A proline sits in a loop of the bacterial penicillinase repressor, offering its small, rigid ring to a nanobody's hydrophobic side chains. This repressor is our target. Everything said here about structure and binding comes from prediction, and none of it has been measured.

Target sequence: MKRPPLANAELAVMELLWDEDQMTARQIREQLYPNTTKAQHGTVQRLLQRLEDKGYVVRDTSQPVLFFSAAVSRRAYAGSQLEALAAKLTGGSLAPLITHFVEQKKISHEDIEQLRAILDDHREEGGQS

Starting nanobody, numbered sequentially along the chain rather than by an antibody scheme: QVQLVESGGGSVQAGGSLRLSCAASGVIDSIDYMGWFRQAPGKQREFVAAIDTDDGSTYYADSVKGRFTITRDNAKNTMYLQMDSLKPEDTAVYYCNAFKFLNRSSYIVYWGQGTQVTVSS

Co-folded model of the target and the binder:
Amino acid sequence: MKRPPLANAELAVMELLWDEDQMTARQIREQLYPNTTKAQHGTVQRLLQRLEDKGYVVRDTSQPVLFFSAAVSRRAYAGSQLEALAAKLTGGSLAPLITHFVEQKKISHEDIEQLRAILDDHREEGGQS
Amino acid sequence: QVQLVESGGGSVQAGGSLRLSCAASGVIDSIDYMGWFRQAPGKQREFVAAIDTDDGSTYYADSVKGRFTITRDNAKNTMYLQMDSLKPEDTAVYYCNAFKFLNRSSYIVYWGQGTQVTVSS
Repeated sequence: MKRPPLANAELAVMELLWDEDQMTARQIREQLYPNTTKAQHGTVQRLLQRLEDKGYVVRDTSQPVLFFSAAVSRRAYAGSQLEALAAKLTGGSLAPLITHFVEQKKISHEDIEQLRAILDDHREEGGQS
Repeated sequence: QVQLVESGGGSVQAGGSLRLSCAASGVIDSIDYMGWFRQAPGKQREFVAAIDTDDGSTYYADSVKGRFTITRDNAKNTMYLQMDSLKPEDTAVYYCNAFKFLNRSSYIVYWGQGTQVTVSS
């Protein structure tokens, strides 16, 4: 099931929530707008409502104050973005995207070794089909 | 310590209105949020509304959004819940609360004794 994409301001909220177990709207406002006027609290409330509507955020209504947390992990979101790019630009294949980073020397030796280990493990699983 | 005294509960016919009040006293300078929960017989206590005492932000359960309005009189340290377009399913004991952070990850909650709201069809 595909969720709508995130706007830049929405992603900024998600970055905070991925780093914390839960946050109130006040805590989010204080971090996003540290020189805040009262006018900024409505902005954060609208962002949280949109994120909740899109399925990225949940609220905990069991406590006297609303705590918000991420419903979609950073890793899951990043993966969905790569899938969307591949579907749109490369026919659903990640290989051309990865090839670009390798050819442009934009990937560290450490990352190459980690990717090789991951791919080797999945080659065994893929051989079973 | 913080003491909370609710008032304004009662019986009303569906479609009617009530206004609940919650007066706070004691060590109230550091209260971060005030709000309302309700509990119907045989059900879990559920969130109704909250207000941030610093920036005035308000929060509502989906079931009451558009019908209930929470406000606060900072000078009197009194919180109000205006309940309009009442339905029989709003029948419950309503508890006001005050929420105070002790640090980033811990908090304390003060509760009132509750006031009955009954909505007849």

That proline is the target's Pro64. In the starting model, the binder's Phe37, Asn97, Phe99, Val109 and Trp111 gather around it, and Tyr33 rests on the target's Val65. Nearby, a target helix presents Arg26, which pairs with the binder's Asp32 and Asp52, and Arg29, which pairs with Asp54 and Asp55. Each round alters the parent, meaning the best design so far, which at first is this one.

Round 1 tries N97Q in CDR3, and per the model it probably lowers affinity for the target. The binder's Asn97 lies against the target's Pro64, whereas the variant cannot be placed with confidence. Glutamine keeps the amide but adds a methylene, so the space beside the ring may suit only a shorter side chain. The parent stays.

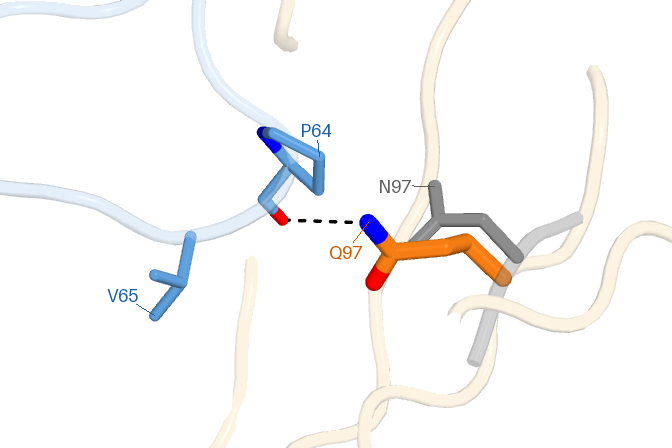
N97Q beside the target's Pro64 and Val65, with the old side chain gray, the new one orange and target residues blue, as in all the close-ups. These views use one predicted model apiece and draw its polar contacts as dashes; the text goes by what most predictions agree on, which may be fewer bonds.

Round 2 combines D52N and D55K in CDR2, and our calculations indicate that the pair strongly disfavors complex formation. The parent's Asp52 forms a salt bridge with the target's Arg26, while Asp55 pairs with Arg29 and touches His41. The variant has no reliable pose and is dropped. Neutralizing one charge and reversing another beside arginines is a plausible cause, though we cannot divide the blame.

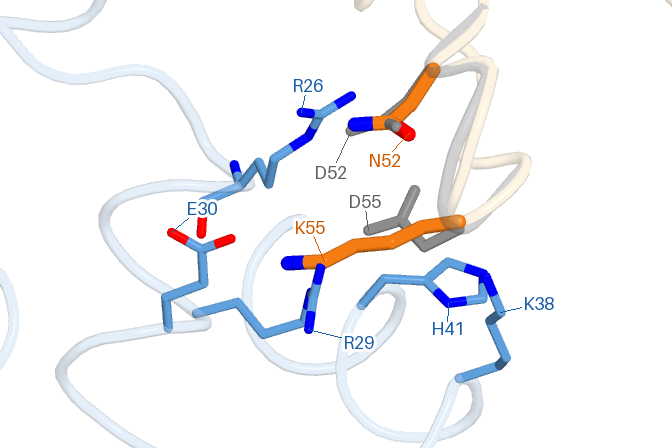
D52N and D55K laid onto the parent's pose, near the target's Arg26, Arg29 and His41.

Round 3 brings M34T in CDR1 and D52W in CDR2, which together are predicted to help binding. Binder position 34 makes no steady target contact before or after. Trp52 gives up the salt bridge and instead lies against the target's Thr24, Arg26 and Val65; a broad indole can cover both an arginine's flat face and nonpolar neighbors.

The pose also shifts. The binder's Tyr33 and Asn97 gain hydrogen bonds to the target backbone at Leu66 and Pro64, respectively, and its Tyr59 reaches the target's Phe68. Meanwhile its Asp32 loses a backbone hydrogen bond and close packing with Arg26, and its Phe37 leaves the target's Ser62. Tryptophan looks the likelier contributor, but neither change is tested alone. Both enter the new parent.

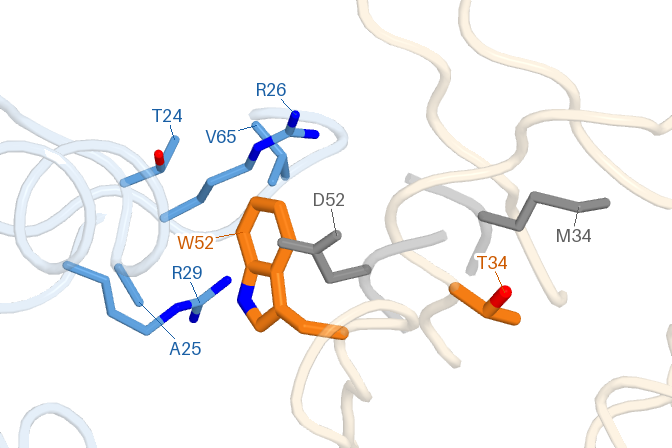
D52W and M34T, with the target's Thr24, Arg26 and Val65.

Round 4 tries D55G, and this variant is expected to bind much less strongly. The binder's Asp55 now both leans on the target's Arg29 and forms a salt bridge with it. Glycine offers no side chain for either job and may loosen CDR2, which could explain why no convincing complex emerges. Asp55 stays.

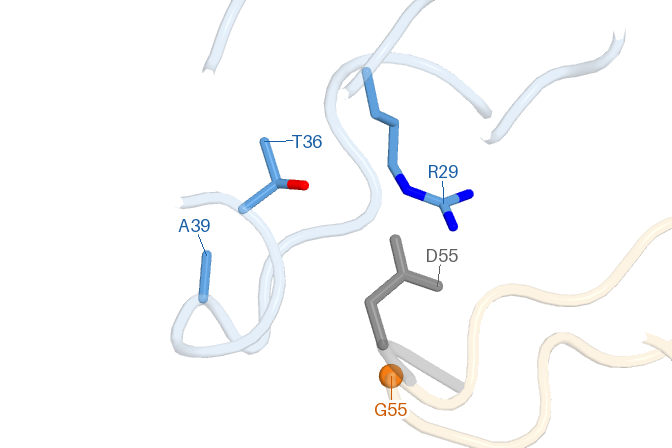
D55G laid onto the parent's pose, near the target's Arg29, Thr36 and Ala39.

Round 5 tries W52R, which per the model probably lowers affinity sharply. The binder's Trp52 covers the target's Thr24, Arg26 and Val65, but with arginine the placement becomes uncertain. A flexible cation would replace the ring and face another positive charge, a likely poor match. The parent keeps Trp52.

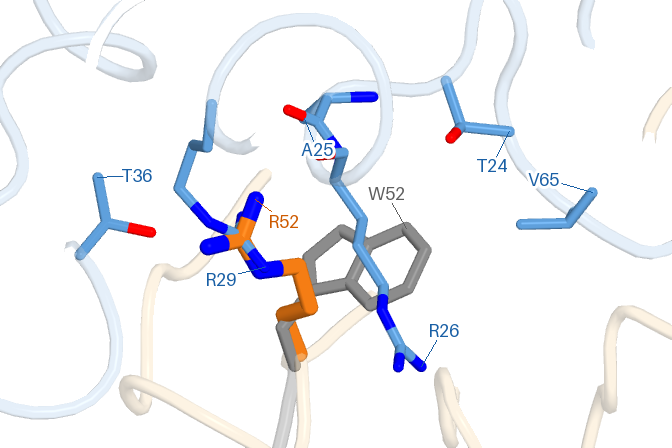
W52R laid onto the parent's pose, near the target's Thr24, Arg26, Arg29 and Val65.

Round 6 tests D54Q in CDR2, and our calculations weigh heavily against complex formation. The binder's Asp54 forms a salt bridge with the target's Arg29. Glutamine can hydrogen-bond but has no charge, and the variant finds no dependable pose. It seems the neighboring Asp55 cannot hold this arginine alone, and Asp54 is retained.

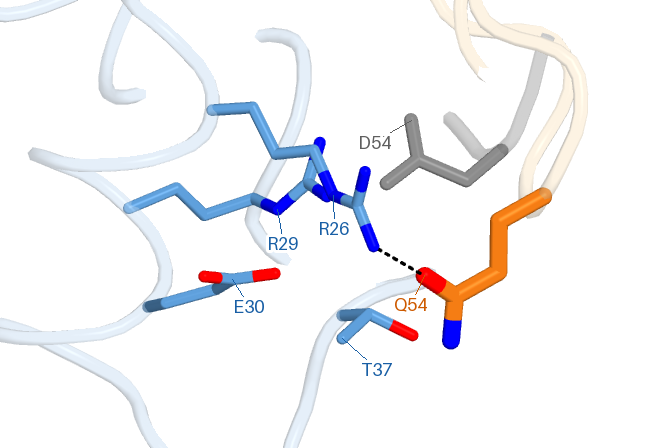
D54Q with the target's Arg26, Arg29 and Glu30.

In round 7, the D55T change is predicted to hurt binding badly. Threonine is close in size to the binder's Asp55, but it is branched and cannot keep the salt bridge to the target's Arg29. The pose is again unresolved. Taken with glycine, this suggests that filling the space is not enough and that the carboxylate matters. The parent stands.

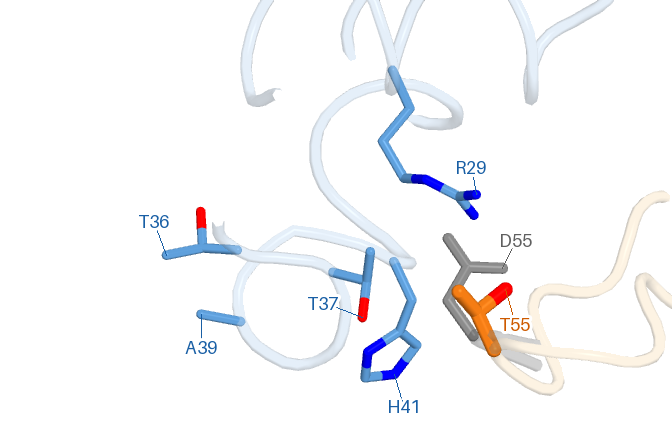
D55T with the target's Arg29, Thr36 and His41.

Round 8 pairs Y33Q in CDR1 with D55E, giving a variant that the model expects to bind far more weakly. The parent's Tyr33 rests on the target's Val65 and hydrogen-bonds to the Leu66 backbone, while Asp55 holds Arg29. Glutamine removes the ring, and glutamate keeps the charge at a longer reach. Either could account for the lack of a credible pose, so glutamate's own effect is unknown. Neither is kept.

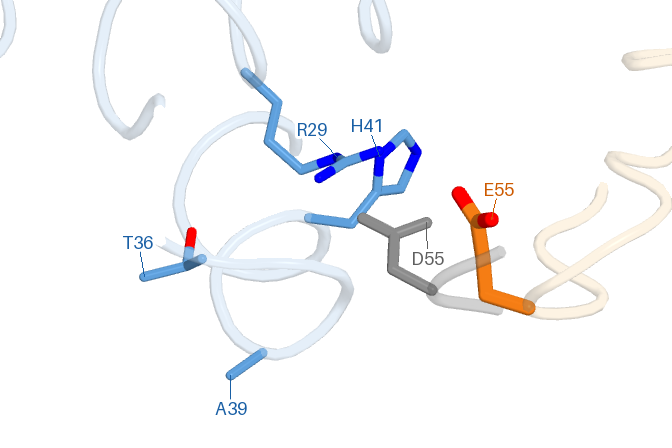
D55E with the target's Arg29, Ala39 and His41.

Round 9 tries Y33W, and per the model affinity probably falls steeply. Tryptophan is still aromatic, yet no trustworthy complex results. It is bulkier than the binder's Tyr33 and carries its hydrogen-bond donor elsewhere, so it may be unable to sit on the target's Val65 while reaching the Leu66 backbone. Tyr33 remains.

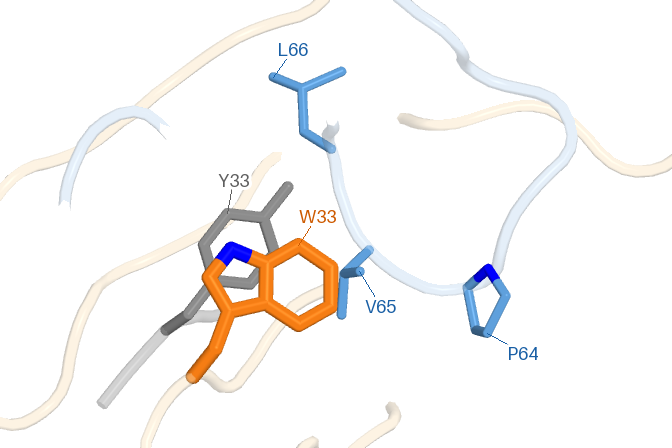
Y33W with the target's Pro64, Val65 and Leu66.

Round 10 tries T58Q in CDR2, and our calculations indicate that it favors complex formation. Binder residue 58 hydrogen-bonds to the target's Gln45 through its backbone both before and after. What is new is a hydrogen bond from the backbone of the binder's Asp55 to the target's His41. The glutamine side chain gains no contact itself, so the benefit may come indirectly, from how CDR2 settles. This becomes the parent.

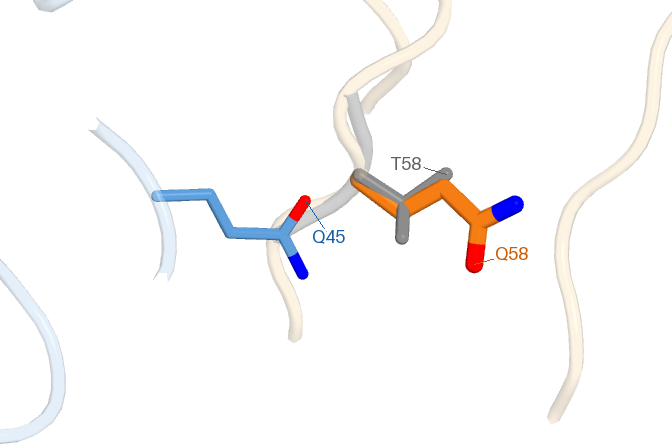
T58Q with the target's Gln45.

In round 11, the N97T change is computed to hurt binding severely. The binder's Asn97 hydrogen-bonds to the backbone of the target's Pro64, whereas the threonine variant has no settled position. With the longer glutamine also faring worse earlier, this site appears to need an amide at just asparagine's reach. Asn97 stays.

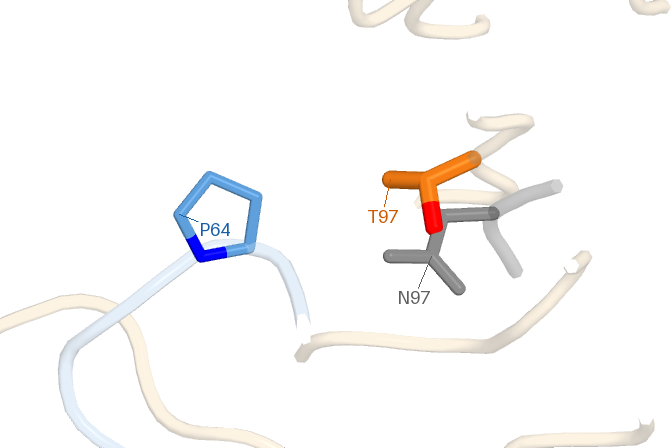
N97T with the target's Pro64.

Round 12 tests Y33D, a variant predicted to bind much less strongly. The binder's Tyr33 spans the target's Val65 and the Leu66 backbone. Aspartate is probably too short for that and would put a charge against a nonpolar side chain. The model cannot dock it convincingly, and the parent is unchanged.

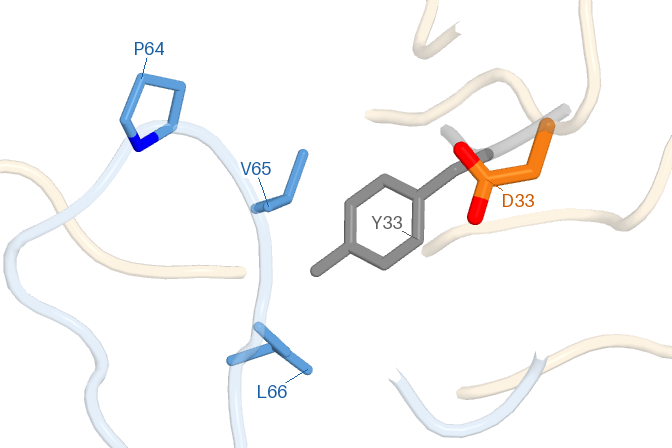
Y33D with the target's Pro64, Val65 and Leu66.

Round 13 tries Y33L, which per the model probably causes a large loss of affinity. Leucine might suit the target's Val65, but it has no group to hydrogen-bond with the Leu66 backbone, and the pose is left in doubt. Alongside tryptophan and aspartate, this suggests that the binder needs tyrosine's combination of a flat ring and a well-placed hydroxyl. Tyr33 is kept.

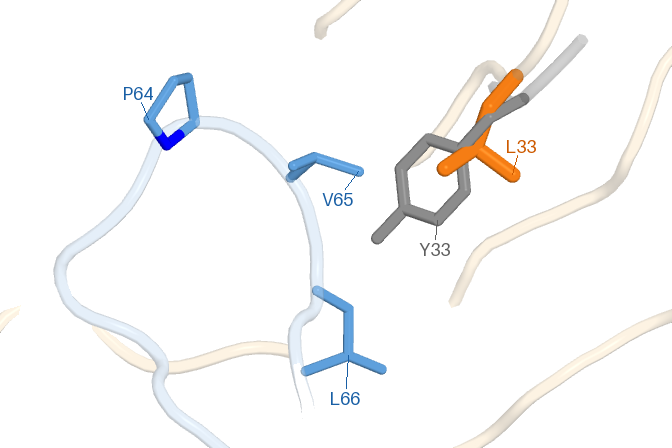
Y33L with the target's Pro64, Val65 and Leu66.

Round 14 combines Q58T with R104P in CDR3, and our calculations show complex formation strongly disfavored. In the parent, Gln58 bonds through its backbone to the target's Gln45, and Arg104 only grazes the target's Gln27 and Gln31. The variant yields no reliable complex and is discarded. Since Q58T merely restores the previous parent, which did have a pose, suspicion falls on the proline. Such faint contacts do not explain the loss, but proline may distort CDR3.

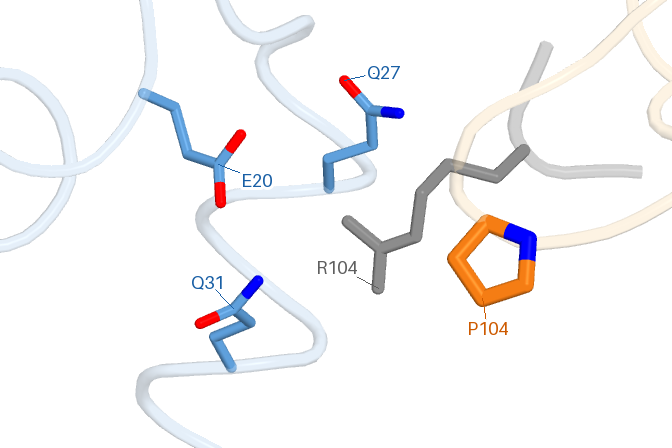
R104P with the target's Glu20, Gln27 and Gln31.

Round 15 makes the W52T and Q58Y changes together, and they are predicted to hurt binding greatly. Threonine is likely too small to cover the target's Thr24, Arg26 and Val65 as the binder's Trp52 does. Tyrosine adds bulk where the binder's backbone meets the target's Gln45. With no clear pose and two changes, the cause stays open, and the parent stands.

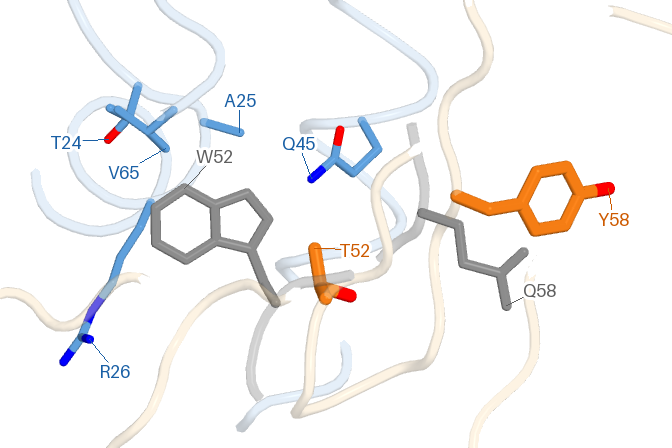
W52T and Q58Y with the target's Thr24, Arg26, Gln45 and Val65.

Round 16 pairs Y33F with Y59A in CDR2, and the variant is expected to bind far less strongly. Phenylalanine lacks the hydroxyl that presumably links the binder's Tyr33 to the target's Leu66 backbone. Alanine removes the Tyr59 ring, which nestles among the target's Ala25, Gln45, Leu66 and Phe68. Either loss could leave the model unable to place the binder, as happens here. Both tyrosines stay.

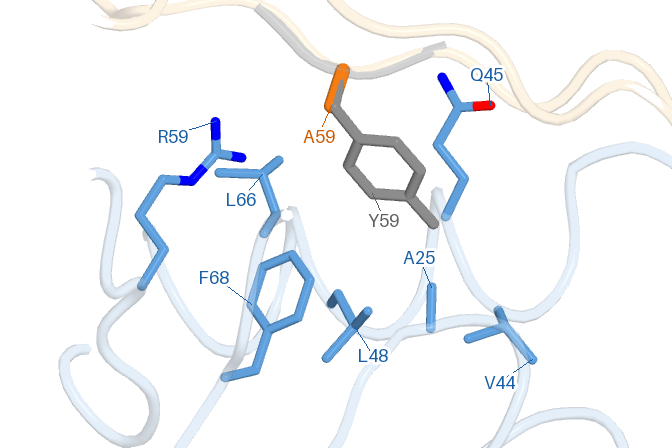
Y59A laid onto the parent's pose, near the target's Ala25, Gln45, Leu66 and Phe68.

Round 17 tries F99L in CDR3, and per the model it probably boosts affinity. Leucine keeps phenylalanine's contacts with the target's Pro64 and Val65. In addition, the binder's Phe101 now meets Val65 and its Tyr107 meets Pro64. A smaller hydrophobic side chain may leave room for these neighbors to close around the loop. The change is kept.

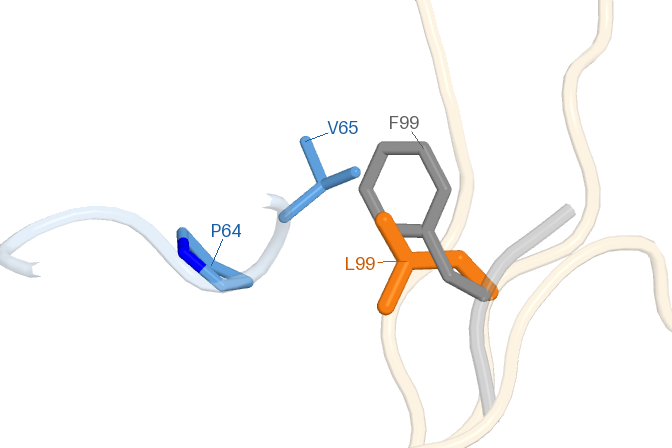
F99L with the target's Pro64 and Val65.

This variant, carrying M34T, D52W, T58Q and F99L, is the best overall. It is predicted to bind far better than the starting nanobody, though its modelled interface is only moderately confident.

Final sequence: QVQLVESGGGSVQAGGSLRLSCAASGVIDSIDYTGWFRQAPGKQREFVAAIWTDDGSQYYADSVKGRFTITRDNAKNTMYLQMDSLKPEDTAVYYCNALKFLNRSSYIVYWGQGTQVTVSS

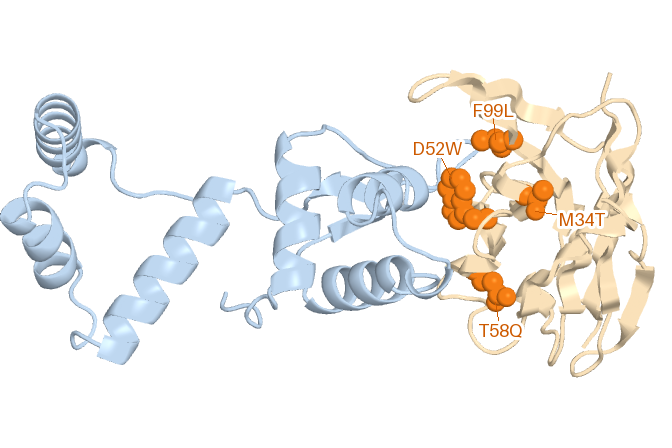
The whole final complex, with the target pale blue, the binder pale orange and side chains that differ from the start as orange spheres.

The predictions favor a binder that wraps the target's Pro64 and Val65 in hydrophobic side chains, with leucine preferred to phenylalanine at binder position 99 and with Phe37, Phe101, Tyr107, Val109 and Trp111 alongside. They also favor precise hydrogen bonds to that loop's backbone, from the binder's Tyr33 and Asn97. At the target's arginines, the favored arrangement is aspartate at binder positions 54 and 55 for Arg29, with Asp32 and the broad ring of Trp52 for Arg26. Toward the target's Gln45, the preferred design has glutamine at 58 and keeps Tyr59, whose ring also reaches Leu66 and Phe68.

The models argue against removing the charges that face Arg29, bringing positive charge toward the arginines, or putting proline at binder position 104. They also warn against replacing Tyr33 or Asn97, even with close chemical relatives.